# Minibinder design against PhnH

The target is the phosphonate C-P lyase system protein PhnH from Acetobacteraceae.

Target sequence: MTLDKPGFTDPVTEAQACFRSVLSAMSRPGRIVAMSHSIAAPPLDPATASVLLTLVDADVTLWLDEALSPSWDWLAFHAGVVRAPSLGEAAFVCVTTLPPLADVFAGTDAAPENAATVIVQVPALVDGPRLTLYGPGLEAPAVIAPQGLPADFVTQWEGNHRLFPRGVDLLLCAGGAFLALPRSVRIGEG

Starting binder sequence: GELKKLLKFFRELLKELRKIWANFDEDYVEELLAELREQAKKEGSPSLKEAIEIFIEVVEEIMKYH

Backbone model:
Amino acid sequence: MTLDKPGFTDPVTEAQACFRSVLSAMSRPGRIVAMSHSIAAPPLDPATASVLLTLVDADVTLWLDEALSPSWDWLAFHAGVVRAPSLGEAAFVCVTTLPPLADVFAGTDAAPENAATVIVQVPALVDGPRLTLYGPGLEAPAVIAPQGLPADFVTQWEGNHRLFPRGVDLLLCAGGAFLALPRSVRIGEG
Amino acid sequence: GELKKLLKFFRELLKELRKIWANFDEDYVEELLAELREQAKKEGSPSLKEAIEIFIEVVEEIMKYH
């Protein structure tokens, strides 16, 4: 829909910078990482667009929810994305409302690394209900307060964590920033 | 070209990170980091070399808090 909106200005350099930010977020679950460059491609937030252009191309499948479906033409033009036939077959899932995590591909016992990456565009990474994170990458429990997650998120995440070492990983994006919730993290309310 | 190779490499590194998250096998991590250090020495692409070096740094940080 917004085909004339530009992607990365210097794609190699900017994709590299975005990948550094993704790895930084994954190493410190819950740490908010800000993007250094802004992409204006509504309905995608700048961080959402940057992550997609960095990780998704014609070699992997993508699922978008209805709210983000206007972005298909832009992503096809700038990244060559391939639509997944169903939510459960997607390598990358990008949504504004978290679907039931049980419907997303969580990898196999032989290849848990093949699980989907779920990118959730939320209204904000702060000022929502408080969640406490425990696990690898954390010196002490971390507190986050994203808006826009479903009321049963902690229950859904407990189910995802019980699949360990299978499971999905989340990137929560808002505006020009994101944080990561890898499958290894336990999450509690409050 | 260069961008396609880089994105494919990013996805491969992300899968390696997931393998680390899935098992936290110190022997696997030591072997992986040794292989990546050797790959970085031989890598002619500055962007791929930087991606490898960033990945090594991230994994070392994760292992400190494991």

All structures and binding effects described here are computed predictions, not laboratory measurements.

## The middle of helix 1

The first candidate changes F to M at position 10, in the binder's helix 1, where the ring rests against the target's A15, Q16, F19 and T54. Predicted affinity stays about level, so the starting sequence remains the working design. M10 keeps A15 and F19 but leaves Q16 and T54, suggesting that a flexible hydrophobic chain can substitute for the ring.

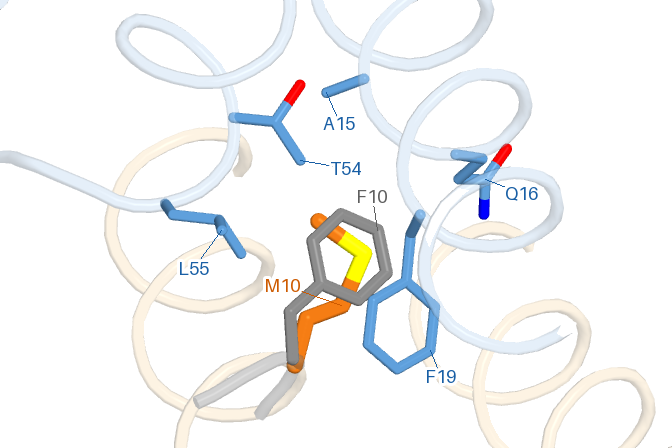
F to M at position 10 beside the target's A15, Q16, F19 and T54, with the old side chain gray, the new one orange and target residues blue. Each close-up shows one of several predicted models, with close polar atoms joined by dashes; the discussion ignores those that don't recur across predictions.

One turn along, L to M at position 14 replaces a leucine that touches the target's L55. The calculation has no clear preference, and L14 stays. Methionine meets the target's F19 and V22 instead, apparently trading one hydrophobic contact surface for another.

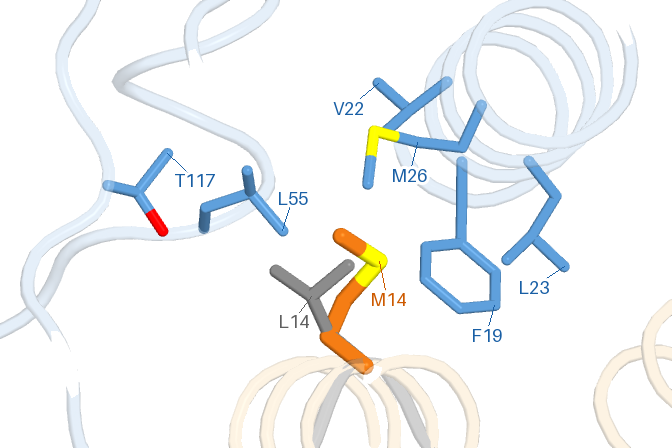
L to M at position 14, with the target's F19, V22 and L55.

A to Y at position 22 enlarges a small residue lying against the target's P165. Predicted binding hardly moves, and the edit is set aside. Tyrosine reaches the target's P112, E113, F164 and P165 and hydrogen bonds to R183. Meanwhile the binder's R18, W21 and F24 give up contacts, which may offset the gain.

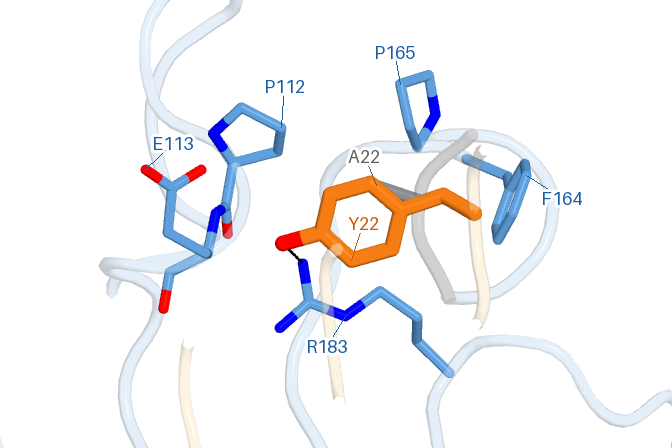
A to Y at position 22 among the target's P112, E113, F164, P165 and R183.

## Helix 1 at the target's L55 and D57

The next edit is R to L at position 11. This arginine forms salt bridges with the target's D57 and D59, hydrogen bonds to the backbone of L55, and lies against V60 and F92. Predicted affinity falls sharply, and R11 is kept. Leucine touches L55 and F92 but can supply neither charge nor a side-chain hydrogen bond, the likely source of the loss. A new salt bridge from the binder's K8 to the target's D59 does not make up for it.

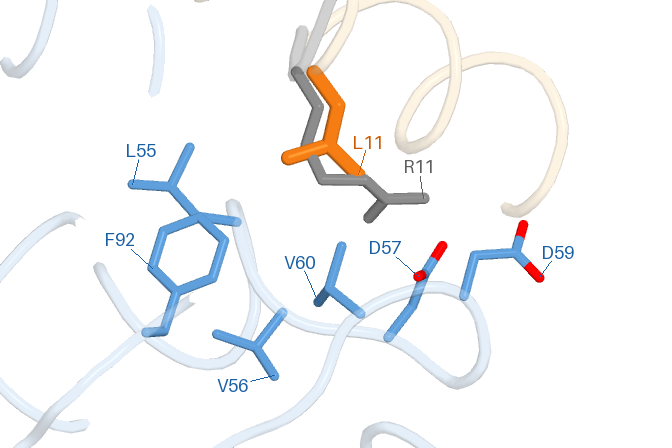
R to L at position 11, with the target's L55, D57, D59, V60 and F92.

Another candidate combines R to M at position 11 with F to V at position 10, replacing both that arginine and the ring over the target's A15, Q16, F19 and T54. The pair is strongly disfavored by the calculation and is dropped. M11 touches L55 and F92 without polar bonds, much as leucine does, while V10 reaches only F19. Losing the arginine could account for the result, though the smaller valine may contribute.

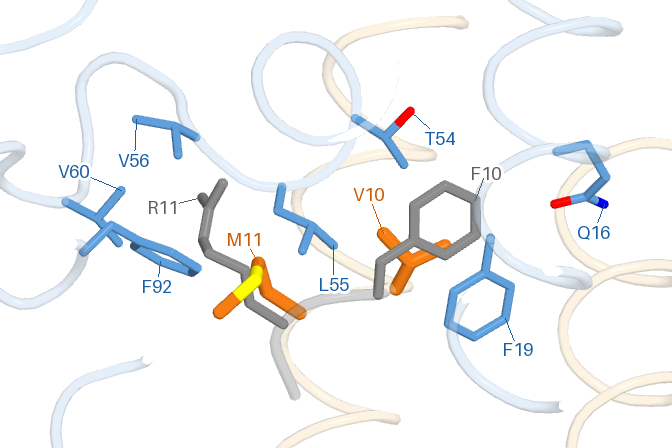
R to M at position 11 and F to V at position 10, near the target's F19, T54, L55 and F92.

## Helix 3 and the edges of the interface

In helix 3, E to N at position 50 replaces a glutamate that touches the target's Q16 and pairs with its R20. The computed effect is neutral, leaving the working design as it is. Asparagine keeps the Q16 contact without the salt bridge, so this charge pair seems to add little.

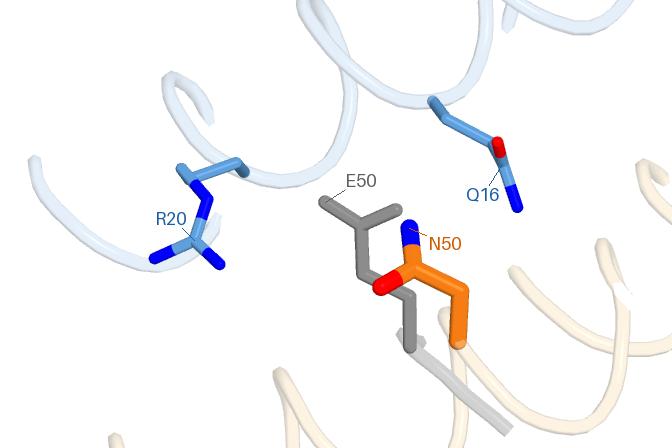
E to N at position 50, facing the target's Q16 and R20.

F to M at position 10, on the patch around the target's F19, now comes with E to H at position 61, where glutamate forms a salt bridge with the target's R28. Predicted affinity is essentially unchanged, and neither edit is retained. M10 touches A15, Q16 and F19. H61 rests on the target's S27 and R28 and hydrogen bonds to the backbones of S27 and G137, perhaps compensating for the lost salt bridge.

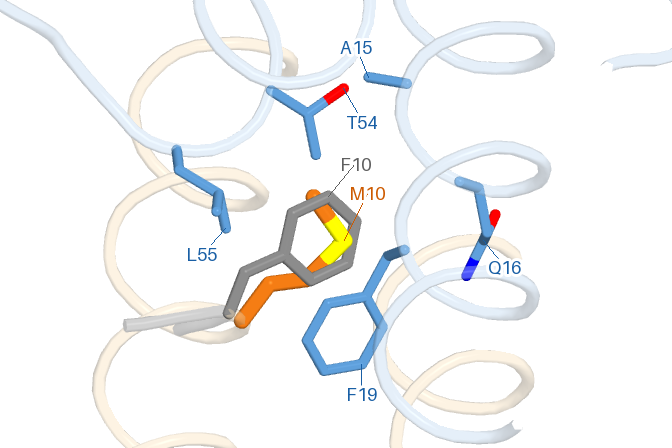
F to M at position 10, with the target's A15, Q16, F19 and T54.

L to M at position 3 is paired with F to I at position 24. The leucine, early in helix 1, touches the target's P11 and V12, and the phenylalanine, in the loop after that helix, touches P136. The calculation rates this about equal to the working design, which stands. Both replacements keep those partners, consistent with a loose requirement for hydrophobic shape.

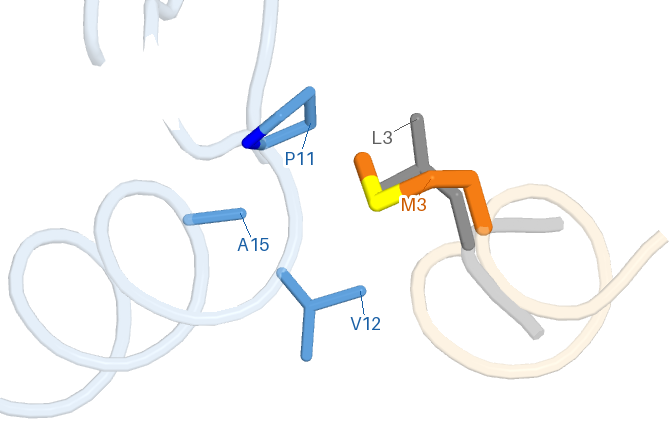
L to M at position 3 near the target's P11, V12 and A15.

K to G at position 15 removes a helix 1 side chain that lies along the target's E113 and hydrogen bonds to N114. There is little change in predicted binding, and K15 stays. Glycine only grazes E113, so the lysine's contacts appear dispensable.

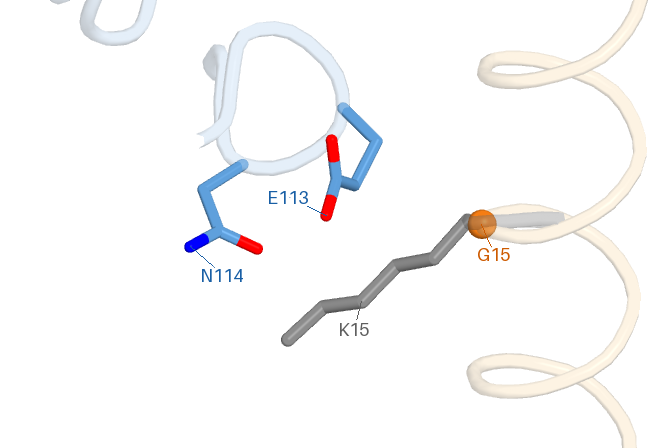
K to G at position 15, with the target's E113 and N114.

Near the binder's C-terminus, Y to N at position 65 replaces a ring that leans on and hydrogen bonds to the target's E139. This is computed to be neutral and is not adopted. Asparagine touches the target's G137 instead, suggesting that the E139 contact matters little.

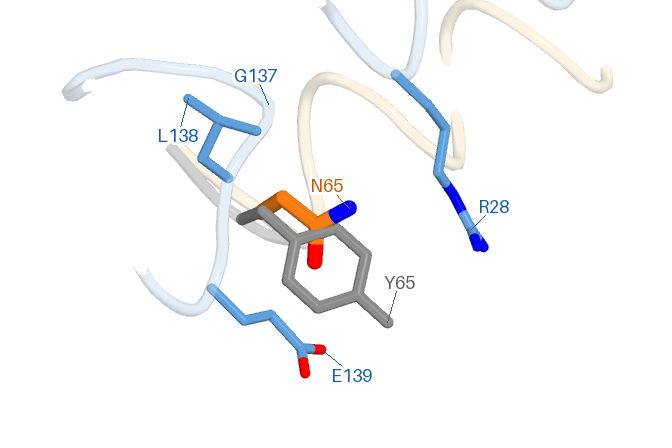
Y to N at position 65 beside the target's G137, L138 and E139.

## The target's charged patches

Two helix 3 edits come together: I to D at position 54, where isoleucine lies against the target's R20, and E to H at position 61, where glutamate pairs with R28. They are predicted to boost binding, and this candidate becomes the working design.

D54 forms a salt bridge with R20 and a hydrogen bond to the target's Q16. H61 again bonds to the S27 and G137 backbones, while the binder's E57 takes over the pairing with R28 and its Y65 makes a backbone hydrogen bond to G137. Since H61 brings no gain alongside M10, the acid's match to R20 is a plausible cause, but neither edit is tested alone.

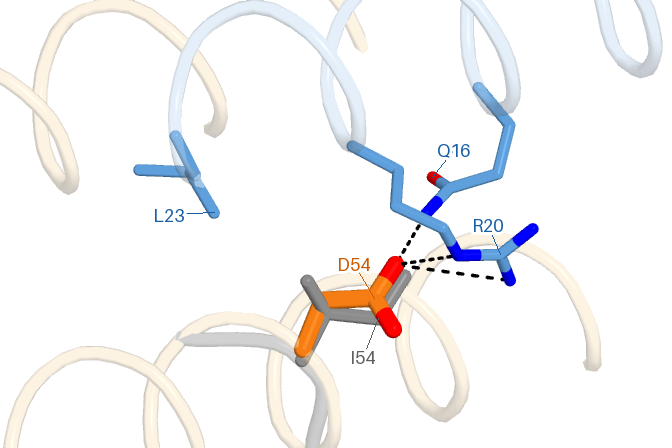
I to D at position 54, with the target's Q16, R20 and L23.

The following candidate has R to E at position 11 and V to F at position 58. In the working design, R11 bonds to the target's D57 and L55 backbone, and V58 in helix 3 touches L23 and S27. The combination is computed to be unfavorable and is discarded. E11 puts negative charge near the target's D57 and D59, while F58 spreads over R20, L23, S24, S27 and R28. Loss of the arginine's bonds fits every replacement at position 11, and repulsion may add to it here. The effect of F58 cannot be separated out.

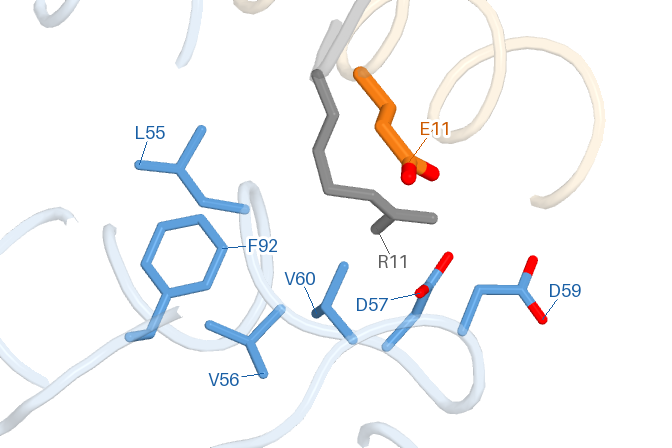
R to E at position 11, near the target's L55, D57 and D59.

## Along helix 1, from the target's P11 to E113

L to M at position 3, against the target's P11 and V12, returns as a single edit. Predicted affinity holds steady, and L3 remains. Methionine touches the same residues, so either side chain seems to serve.

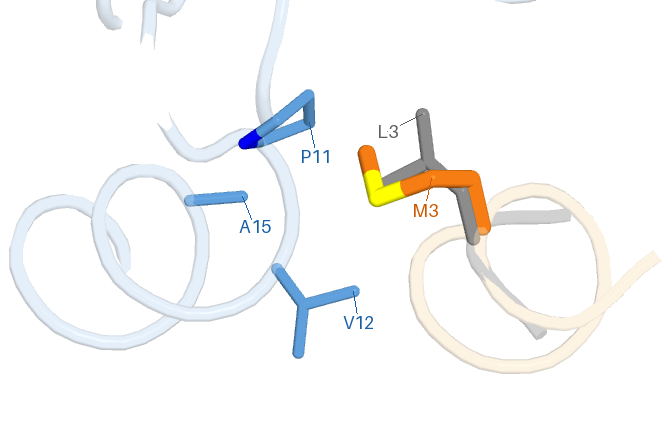
L to M at position 3, with the target's P11, V12 and A15.

K to Q at position 19 replaces a lysine resting against the target's E113. Predicted affinity rises, and Q19 joins D54 and H61 in the working design. Glutamine itself makes almost no contact with E113. Elsewhere, the binder's L7, L14 and W21 gain contacts with the target's D57, F19 and D169, respectively. The helix may sit a little differently, but the contacts offer no clear explanation.

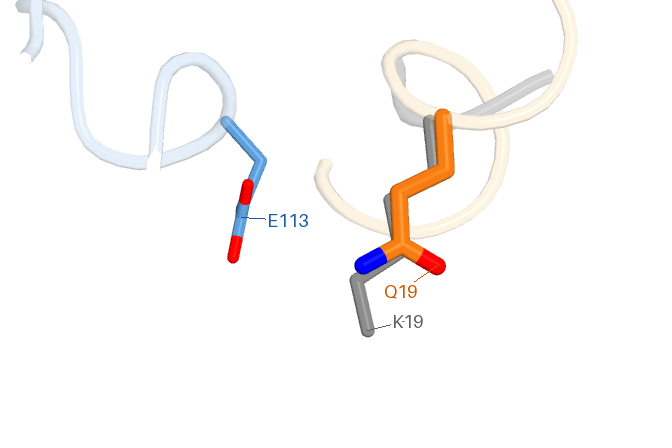
K to Q at position 19, with the target's E113.

L to K at position 7 comes with S to A at position 47. The leucine touches the target's T54 and D57, and the serine, in helix 3, touches Q16. The calculation finds little difference, so neither is carried forward. K7 keeps T54 and hydrogen bonds to the target's backbone at L53 and V56, possibly an even exchange for leucine's packing. A47 still meets Q16.

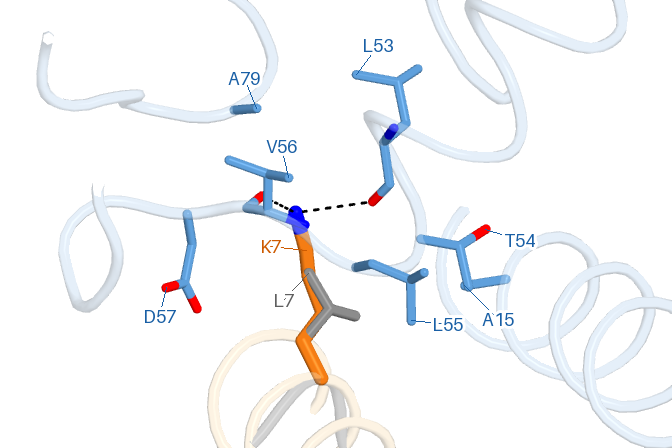
L to K at position 7 beside the target's L53, T54, V56 and D57.

K to H at position 15 is combined with R to N at position 18. K15 contacts the target's E113 and N114. R18 forms a salt bridge with the target's D169 and hydrogen bonds to T117 and the backbones of E113 and A115, despite lying near the positive R183. The pair is predicted to diminish binding and is left out. H15 still touches E113, and N18 touches E113 and R183, but their polar bonds are gone. Because glycine is tolerated at position 15, losing R18 is the likelier cause, although it is not isolated.

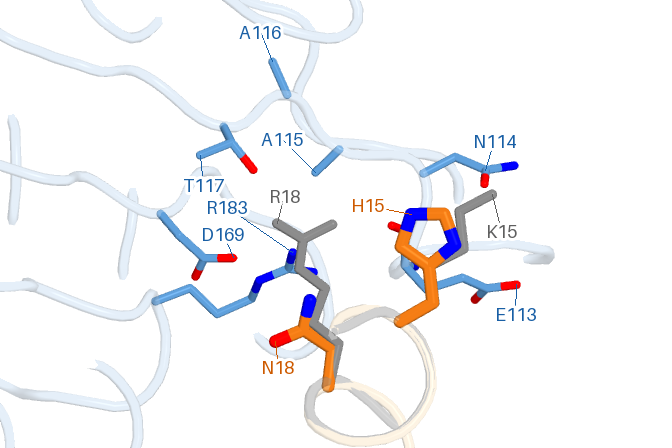
R to N at position 18 and K to H at position 15, with the target's E113, N114, A115, T117, D169 and R183.

## The whole interface

The best design overall carries K to Q at position 19, I to D at position 54 and E to H at position 61. It is strongly favored by the calculation over the starting binder, and its interface is predicted with confidence.

Final binder sequence: GELKKLLKFFRELLKELRQIWANFDEDYVEELLAELREQAKKEGSPSLKEAIEDFIEVVEHIMKYH

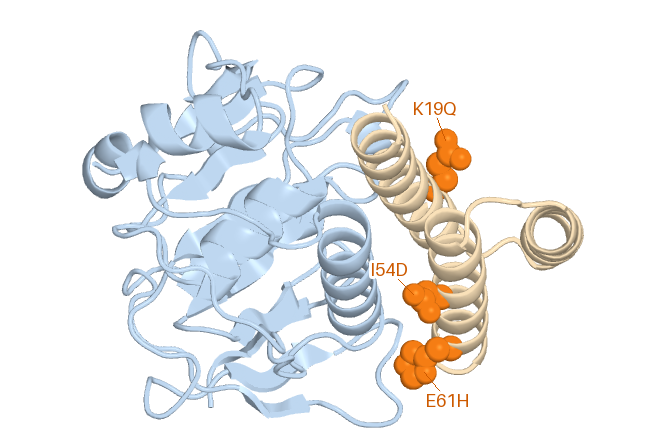
The final complex, with the target pale blue, the binder pale orange and side chains that differ from the start as orange spheres.

## What the predictions favor on PhnH

The predictions favor long, positive, hydrogen-bonding side chains at binder positions 11 and 18. R11 engages the target's D57 and L55 backbone, and every candidate replacing it with a hydrophobic or acidic residue loses predicted affinity. R18 serves the site around the target's D169 and T117, although its evidence comes from a paired edit.

The target's F19 and its neighbors suit hydrophobic residues at binder positions 10 and 14, with methionine tolerated at either. On helix 3, the calculation favors the combination of an acid at position 54, facing the target's R20 and Q16, and histidine at position 61, bonding to the S27 and G137 backbones. At position 19 it prefers neutral glutamine to lysine.

Binder positions 3, 15, 22, 50 and 65 accept the edits tried with little computed effect, and extra contacts alone do not guarantee a predicted gain. The main things to avoid are giving up either arginine's polar bonds and placing an acid at position 11, beside the target's D57 and D59.